# Editing an antibody against a fibrinogen C-terminal domain-containing protein

A glutamate on one of the target's helices sits where the heavy and light chains of the starting antibody meet. The target is a fibrinogen C-terminal domain-containing protein from a viral metagenome, possibly just one domain of it, and the binder is an antibody Fv. The structures and binding effects described here may be plausible, but all are computed rather than measured.

Target sequence: MSRGAGRGNVIIDSLPDNKYKVSDVDNAGDPEYCGFLHASGGWYIIEITGGTEYRYAKGDADYATNWTGRAELSYGYYSETF

Starting binder: VH: QVQLVQSGAEVKKPGSSVKVSCKASGGTFGNSPISWVRQAPGQGLEWMGWIKPYSGYTNYAQKFQGRVIITADESSNTAYMELNSLKSEDTAVYYCAKNPHDSDYGGNVSLPGVFGIWGQGTMVTVSS VL: DIVLTQTPLSLPVSLGDQASISCRSSQSLLNSDGINFLHWYLQKPGQSPKLLIYKASNRASGVPDRFSGSGSGTDFTLKISRVEAEDLGVYFCSQHQLGGSTTFGAGTKLELK

Folding the sequences together gives this model.
């Protein structure tokens, strides 16, 4: 008789839309950066400071350029960006 | 309608230091770099460096490395540029500037190194 | 550092003239994404610089369509189709190296004949 009928919690980490896919990661230093790209050309980048502080930048075009310039972008809280 | 408002004109002696302030009015800096650019009388523009106001990270032009200190105070929404060991050739108008980061450019579009918002400028005169 | 050379340094015009200003870069400003990191500013007498054109050809908010930017790589041009009195001042081109520095051209003074 099985006793493992428990339900695991589903942790959904889906800040932003699931239609964005990870494109680039820079985790060599602090801050760290993660870039996400939508098929339409829309994008967002996460700046992670001290391993614990998450800030967001987004745009509608020019992902590769903004990824290259990621340290120089404007980053804000999720609610300020989206 | 964020505006950058700078401190008033200053007259300094050679060898001294100056600290110019730049305050955001009608909004905040946001989490974008604040750059400092100077212009000697009758001359062109010269970039000095930037700061990210919330993290405190800086990037200085090579020419000013070791003489310039750029800081920010998040609570007062103010950035500062301090230039040490002043010489007569440091006589200039000093501007703060930031990228255009408003809805007129498609929402949250960031434009690295593009200066859409400028302070009014601060004249610093260095004379003996 | 990348050197930007503007020509002419002074451009006398009559109101209503077409004006053309050149900016030449010591290195290509075209990145691997096909974006030219060349920008144009106007500084009117006694005022701070004002952004006109970014990424070679895009007009900033509120800039009239008589201003146009063109060029790629090392050679860039700003054109004004019909000069108005409010267009007088000094025009600067600028470039920015991502992760690096910003430099400016020496300026072109647009002035009445």
């Amino acid at each position: 008789m099985s006793r493992g009928a428990g339900r695991g919690n589903v942790i959904i980490d889906s800040l932003p839309d699931n239609k964005y896919k990870v494109s680039d990661v820079d985790n060599a230093g602090d801050p760290e950066y993660c870039g996400f790209l939508h098929a339409s050309g829309g994008w967002y980048i996460i700046e992670i400071t001290g391993g614990t502080e998450y800030r967001y930048a987004k745009g509608d075009a020019d992902y590769a350029t903004n990824w290259t310039g990621r340290a120089e972008l404007s980053y804000g809280y999720y609610s300020e960006t989206f | 309608q964020v505006q950058l408002v700078q401190s008033g004109a200053e007259v300094k002696k050679p060898g001294s230091s100056v600290k110019v302030s730049c305050k955001a009015s009608g909004g905040t800096f946001g989490n974008s770099p604040i750059s400092w650019v100077r212009q000697a009388p009758g001359q062109g523009l010269e970039w000095m460096g930037w700061i990210k106001p919330y993290s405190g990270y800086t990037n200085y032009a090579q020419k000013f490395q070791g003489r310039v200190i750029i800081t920010a105070d998040e609570s007062s929404n103010t950035a500062y540029m301090e230039l040490n060991s002043l010489k007569s050739e440091d006589t200039a108008v000093y501007y703060c500037a930031k990228n255009p980061h408003d809805s007129d450019y498609g929402g949250n579009v960031s434009l690295p190194g593009v200066f859409g918002i400028w302070g009014q400028g601060t004249m610093v005169t260095v004379s003996s | 550092d990348i050197v930007l050379t503007q020509t002419p340094l002074s451009l006398p015009v009559s109101l209503g003239d077409q004006a053309s200003i050149s900016c030449r870069s010591s290195q290509s400003l075209l990145n691997s994404d096909g974006i030219n990191f060349l920008h144009w500013y106007l500084q009117k007498p006694g005022q701070s610089p004002k952004l006109l054109i970014y990424k070679a050809s895009n007009r900033a908010s509120g800039v009239p369509d008589r201003f146009s930017g063109s060029g790629s790589g090392t050679d860039f041009t700003l054109k004004i189709s019909r000069v108005e009195a409010e267009d007088l001042g000094v025009y600067f081109c600028s470039q920015h190296q991502l992760g690096g520095s910003t430099t400016f051209g020496a300026g072109t003074k647009l002035e009445l004949k």

Numbering runs sequentially along each chain. Binder residues are marked heavy or light, and all others belong to the target. The central glutamate, Glu72, touches heavy Pro33, Trp50 and Pro112 and light His96 and Gly99. Each variant is compared with the parent sequence, meaning the best design so far.

## Variant 1

Problem: Heavy Asn108, in CDR-H3, rests against target Lys58. What does valine in place of heavy Asn108 do?

Solution: Predicted binding is about the same, so the parent sequence stays. Valine touches Lys58 and Thr81, which suggests that this contact does not need an amide.

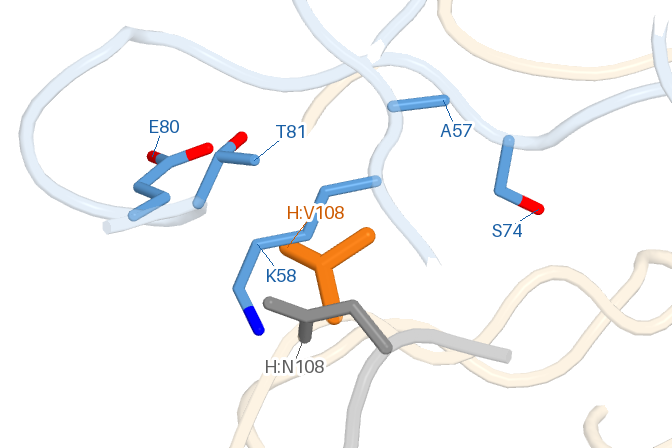
Valine in place of heavy Asn108 near Lys58 and Thr81, with the old side chain gray, the new one orange and target residues blue. In every panel, a dashed line is a polar contact in that particular model; the description keeps to bonds found in a majority of the models.

## Variant 2

Problem: In CDR-L1, light Asn31 hydrogen-bonds to Thr65, and light Ile35 lies against Asp62 and Thr65. What follows from serine in place of light Asn31 and leucine in place of light Ile35?

Solution: The variant is predicted to bind about as well, and neither edit is kept. Serine only grazes Thr65, and leucine retains just Asp62. The lost contacts may matter little, or a new hydrogen bond from heavy Lys52 to Tyr33 may offset them.

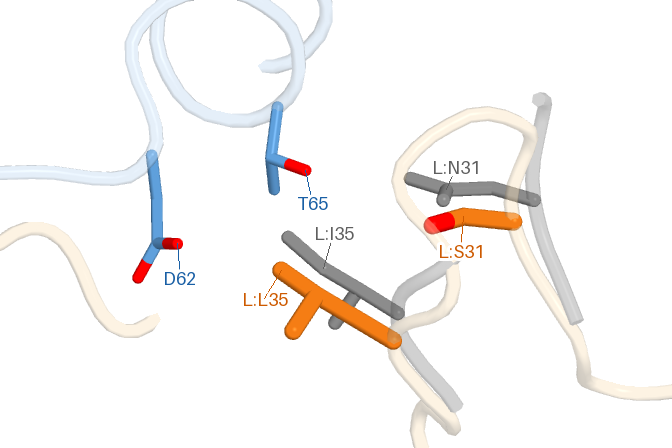
Serine in place of light Asn31 and leucine in place of light Ile35, beside Asp62 and Thr65.

## Variant 3

Problem: Heavy Gly30, in CDR-H1, has no lasting target contact. Heavy Lys52, in CDR-H2, forms a salt bridge with Glu47 and a hydrogen bond to the Ala71 backbone. How does the binder fare with arginine in place of each?

Solution: It is predicted to bind better and becomes the parent sequence. Heavy Arg30 lies against Thr49 and forms a salt bridge with Glu53. Heavy Arg52 keeps the lysine's interactions, adds a hydrogen bond to the Leu73 backbone and presses against Ala71 and Tyr75. The pose shifts, bringing heavy Tyr54 onto Asp30 and Pro31. Long, positive side chains with several hydrogen-bond donors probably suit this acidic patch, though the credit cannot be divided between the edits.

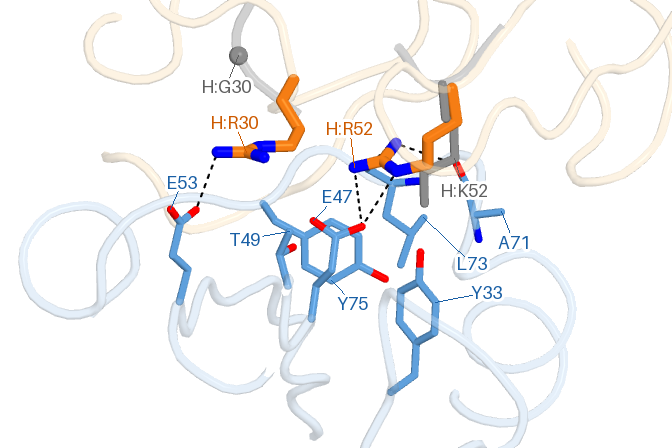
Arginine in place of heavy Gly30 and heavy Lys52 near Glu47, Thr49, Glu53 and Ala71, with the old binder laid onto the new pose.

## Variant 4

Problem: In CDR-H3, heavy Asn99 grazes Ser74, while heavy Ser110 touches Leu73 and hydrogen-bonds to the Ser74 backbone. What happens with serine in place of heavy Asn99 and lysine in place of heavy Ser110?

Solution: Predicted binding is weaker, and both edits are dropped. The new serine still only grazes Ser74. Lysine lies against Trp43, giving up Leu73 and the backbone hydrogen bond, and heavy Asn108 leaves Lys58. A short hydroxyl side chain may fit position 110 better, but neither edit is tested alone.

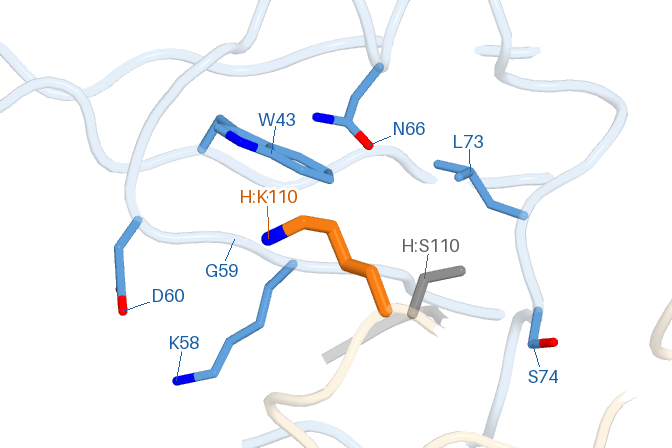
Lysine in place of heavy Ser110, with Trp43, Leu73 and Ser74.

## Variant 5

Problem: Heavy Arg30 touches Thr49 and pairs with Glu53, and heavy Asn108 now rests on Lys58 and Thr81. What comes of phenylalanine in place of heavy Arg30 and leucine in place of heavy Asn108?

Solution: This is a poorer predicted binder, so the parent sequence stands. Neither new residue holds a steady target contact. Since valine was tolerated at heavy position 108, the lost salt bridge is a likely cause, although leucine could also contribute.

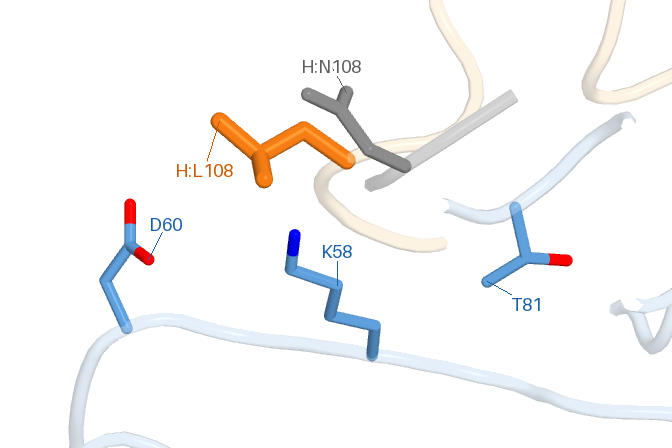
Leucine in place of heavy Asn108, near Lys58, Asp60 and Thr81.

## Variant 6

Problem: Heavy Tyr54, in CDR-H2, hydrogen-bonds to Asp30 and lies against Asp30, Pro31 and Thr49. How does arginine in place of heavy Tyr54 change binding?

Solution: The variant is predicted to bind more weakly and is set aside. Arginine forms salt bridges with Glu47 and Glu53 but comes close to the target's positive Arg55. The pose shifts, and heavy Arg30 loses Glu53. The new charge seems to compete for glutamates that already have partners, while giving up the tyrosine's fit on Asp30 and Pro31.

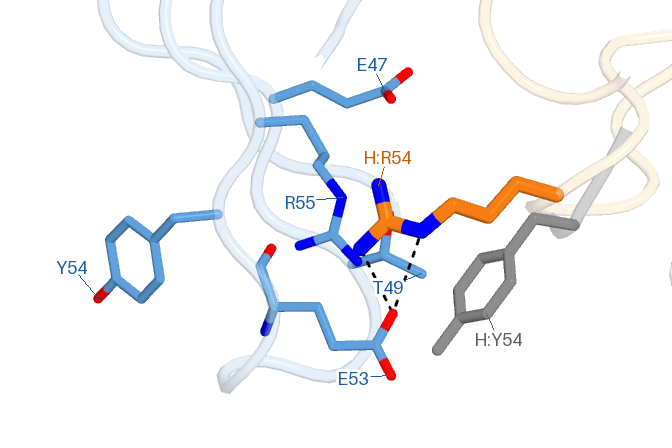
Arginine in place of heavy Tyr54 near Glu47, Glu53 and Arg55, with the old binder laid onto the new pose.

## Variant 7

Problem: In CDR-H1, heavy Asn31 makes a backbone-to-backbone hydrogen bond with Tyr75, and heavy Pro33 sits against Glu72. What is the effect of aspartate in place of heavy Asn31 and phenylalanine in place of heavy Pro33?

Solution: Predicted binding is far weaker, and the edits are discarded. No reliable pose emerges, so there are no new contacts to read. Aspartate might be repelled by nearby glutamates, or phenylalanine might crowd Glu72, but both are conjectures.

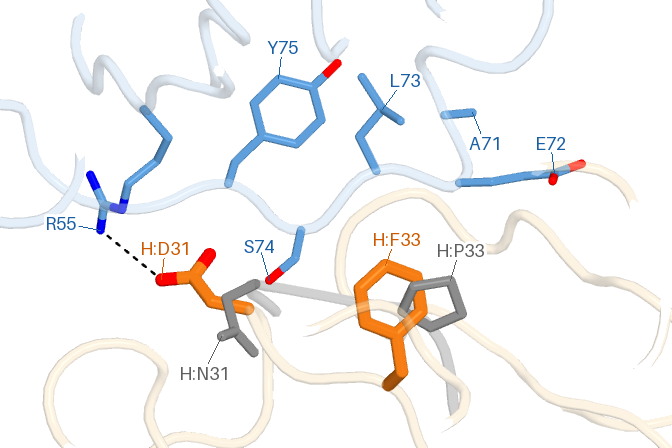
Aspartate in place of heavy Asn31 and phenylalanine in place of heavy Pro33, with Arg55, Glu72 and Tyr75.

## Variant 8

Problem: Heavy Asp102, in CDR-H3, only brushes Ser74. What does asparagine in place of heavy Asp102 do?

Solution: The variant is predicted to bind more tightly and is the new parent sequence. Asparagine hydrogen-bonds to the Lys58 backbone and nestles against Lys58 and Thr81. The pose shifts, and heavy Asn31 gains a hydrogen bond to Glu47 and contact with Arg55 and Tyr75, while heavy Asn108 leaves Lys58. The likely advantage is that an amide can donate a hydrogen bond, which a carboxylate cannot, and brings no negative charge to an acidic surface.

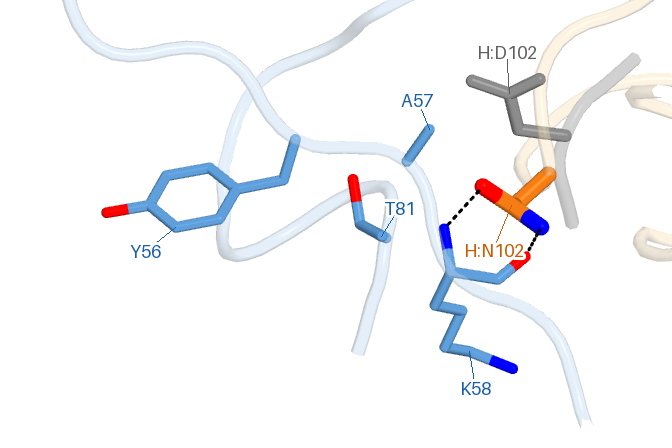
Asparagine in place of heavy Asp102 near Lys58 and Thr81, with the old binder laid onto the new pose.

## Variant 9

Problem: Light Phe37, in CDR-L1, rests on Thr65, and the backbone of light Gly99, in CDR-L3, hydrogen-bonds to Glu72. What results from tryptophan in place of light Phe37 and proline in place of light Gly99?

Solution: Predicted binding hardly changes, and the parent sequence is retained. Tryptophan still covers Thr65. Proline, which lacks a backbone NH, only skims Glu72. New contacts from light Asp33 to Ala64 and from light Leu98 to Gly69 may compensate.

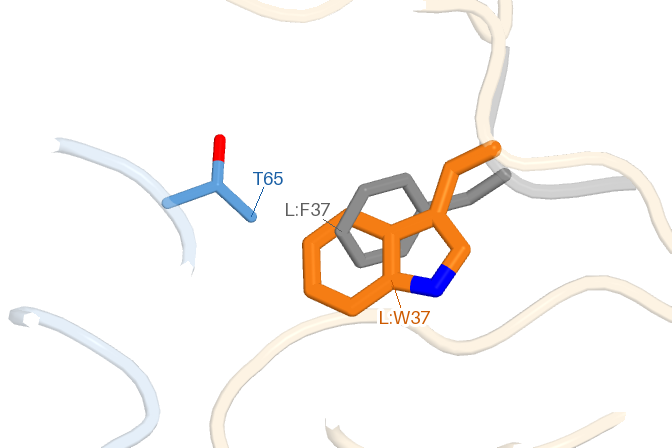
Tryptophan in place of light Phe37, beside Thr65.

## Variant 10

Problem: Heavy Pro100, in CDR-H3, makes only glancing contact with Ser74. How does the binder respond to histidine in place of heavy Pro100?

Solution: It is predicted to bind worse, so proline stays. Histidine finds no steady partner, the pose shifts, and heavy Asn31 loses its hydrogen bond to Glu47 and its packing with Arg55 and Tyr75. Proline's rigid ring probably helps by shaping the loop.

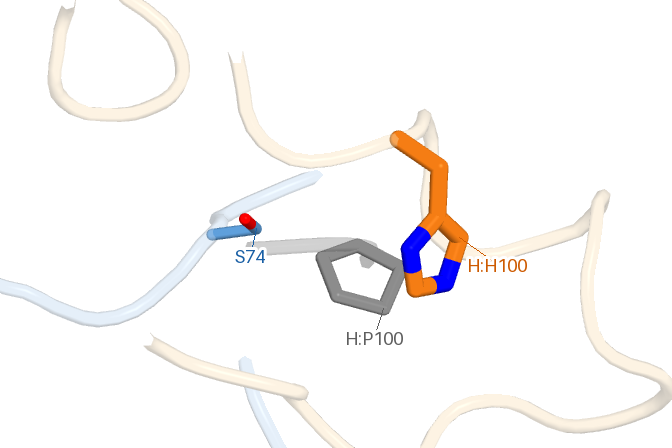
Histidine in place of heavy Pro100, near Ser74.

## Variant 11

Problem: Heavy Ser103, in CDR-H3, lies against Glu80. What happens with threonine in place of heavy Ser103?

Solution: The result is a poorer predicted binder and is not carried forward. Threonine still touches Glu80, so the local contact does not explain the loss. Heavy Ser32, Lys98 and Asn99 lose hydrogen bonds to Ser74, and light Asp33 approaches the like-charged Asp62. The extra methyl group may unsettle the loop.

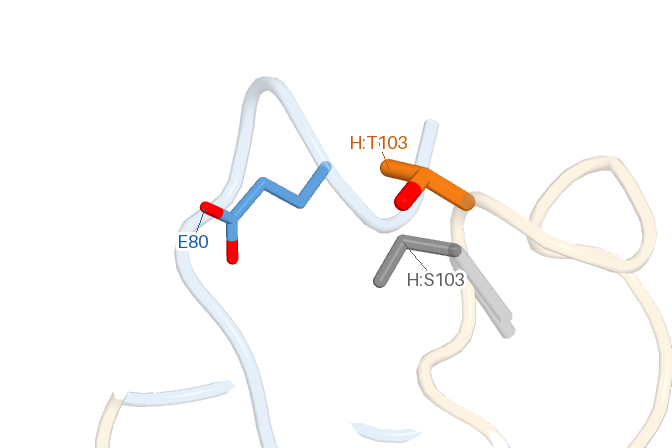
Threonine in place of heavy Ser103, beside Glu80.

## Variant 12

Problem: Heavy Asn31 now hydrogen-bonds to Glu47 and Thr49, touches Arg55 and Tyr75, and pairs its backbone with that of Tyr75. What follows from methionine in place of heavy Asn31?

Solution: Predicted binding is weaker, and asparagine remains. Methionine keeps the backbone pairing and lies on Tyr75 and Gly76, but the bonds to Glu47 and Thr49 disappear, as do several nearby bonds to Ser74. Nonpolar contact apparently cannot replace the amide's hydrogen bonds.

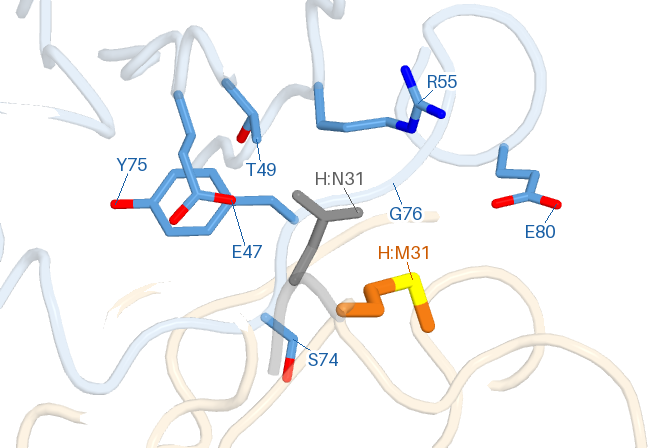
Methionine in place of heavy Asn31, with Glu47, Thr49, Tyr75 and Gly76.

## Variant 13

Problem: Light Leu98, in CDR-L3, rests on Thr68. What does isoleucine in place of light Leu98 do?

Solution: This variant is a better predicted binder and takes over as the parent sequence. Isoleucine spreads across Thr65, Thr68 and Gly69, although heavy Lys98 loses its hydrogen bond to Ser74. Branching nearer the backbone probably fits this helix face, where glycine leaves room for a close approach.

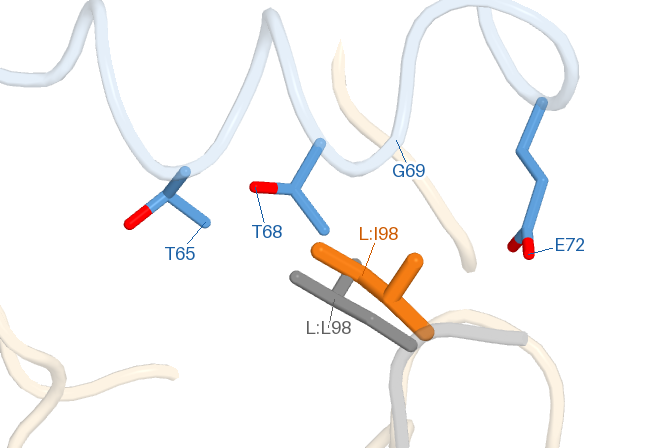
Isoleucine in place of light Leu98, with Thr65, Thr68 and Gly69.

## Variant 14

Problem: Light Lys55, in CDR-L2, forms a salt bridge with Asp62. What is the effect of asparagine in place of light Lys55?

Solution: The variant is predicted to bind more weakly, so lysine is kept. Asparagine hardly reaches Asp62. Being shorter and neutral, it cannot make the salt bridge, which likely accounts for the loss.

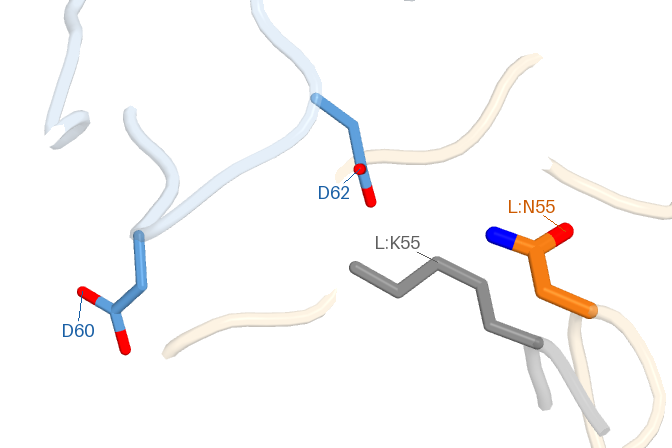
Asparagine in place of light Lys55, near Asp60 and Asp62.

## Variant 15

Problem: Heavy Arg52 pairs with Glu47, lies against Ala71 and hydrogen-bonds to the Ala71 and Leu73 backbones. What comes of tryptophan in place of heavy Arg52?

Solution: The variant is predicted to bind far worse and is dropped. It has no dependable pose in which to trace contacts. Lysine and arginine both offer charge and flexible reach here, and a bulky, neutral ring presumably supplies neither.

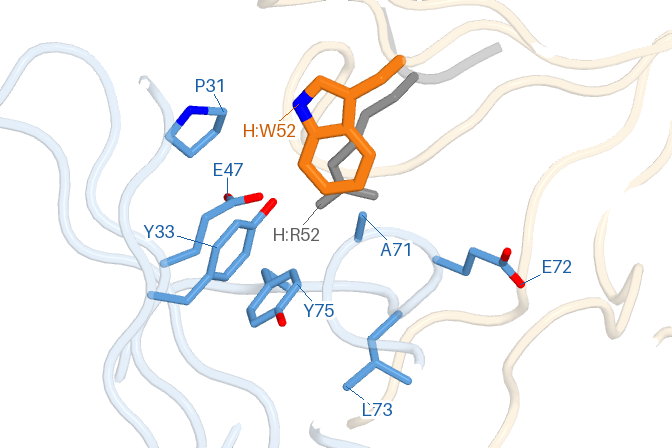
Tryptophan in place of heavy Arg52, with Glu47, Ala71 and Leu73.

## Variant 16

Problem: Heavy Asn31 hydrogen-bonds to Glu47, touches Arg55 and Tyr75, and keeps its backbone bond with Tyr75. How does leucine in place of heavy Asn31 fare?

Solution: Predicted binding is far weaker, and the parent sequence is unchanged. Leucine holds on to Tyr75 but loses Glu47 and Arg55, and heavy Thr28 loses its hydrogen bond to the Tyr75 backbone. As with methionine, a nonpolar side chain seems ill suited to these charged neighbors, though the contacts do not clearly explain the larger loss.

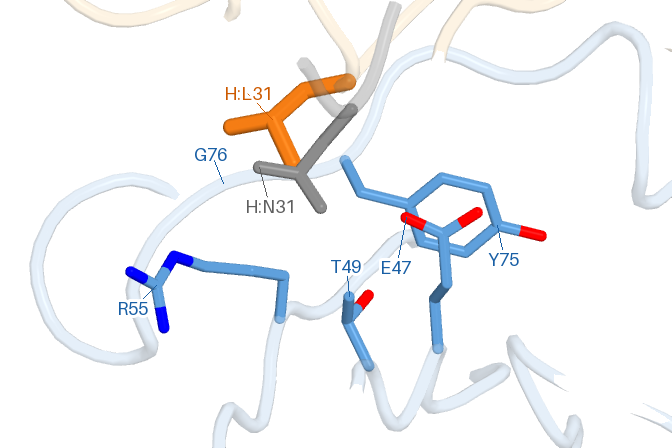
Leucine in place of heavy Asn31, with Glu47, Arg55 and Tyr75.

## The resulting design

Variant 13 is the best overall. It carries arginine in place of heavy Gly30 and heavy Lys52, asparagine in place of heavy Asp102, and isoleucine in place of light Leu98. It is predicted to bind far better than the starting binder, with moderate confidence in the modelled interface.

Final sequence: VH: QVQLVQSGAEVKKPGSSVKVSCKASGGTFRNSPISWVRQAPGQGLEWMGWIRPYSGYTNYAQKFQGRVIITADESSNTAYMELNSLKSEDTAVYYCAKNPHNSDYGGNVSLPGVFGIWGQGTMVTVSS VL: DIVLTQTPLSLPVSLGDQASISCRSSQSLLNSDGINFLHWYLQKPGQSPKLLIYKASNRASGVPDRFSGSGSGTDFTLKISRVEAEDLGVYFCSQHQIGGSTTFGAGTKLELK

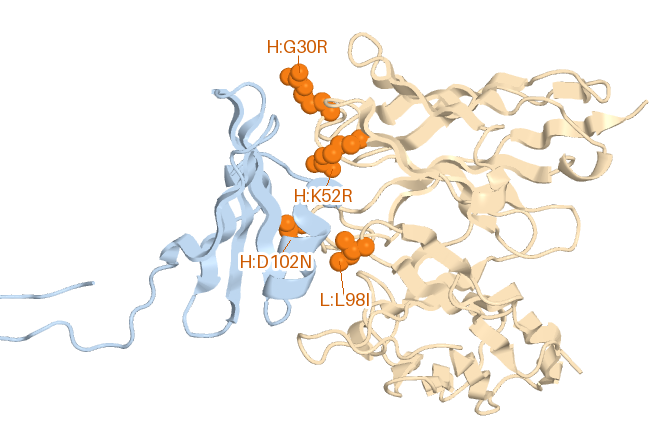
The final complex, with the target pale blue, the binder pale orange and the side chains that differ from the start as orange spheres.

## What this target wants

The predictions favor well-placed positive charges: heavy Arg30 at Glu53, heavy Arg52 at Glu47 and light Lys55 at Asp62. They also favor neutral amides, with heavy Asn31 reaching Glu47 and heavy Asn102 reaching the Lys58 backbone. Branched, nonpolar light Ile98 suits the helix face from Thr65 to Gly69, and heavy Tyr54 suits Asp30 and Pro31.

In the model, Glu72 stays surrounded by both chains, and heavy His101 lies along Ser74 to Gly76, though that histidine is never edited. Heavy Pro100 and Ser103 appear worth keeping, perhaps for loop shape, while the tested edits in CDR-L1 make little net difference.

The predictions argue against nonpolar side chains at heavy position 31, a bulky aromatic at heavy position 52, a neutral replacement for light Lys55, negative charge at heavy position 102, and an added arginine at heavy position 54, beside the target's own Arg55.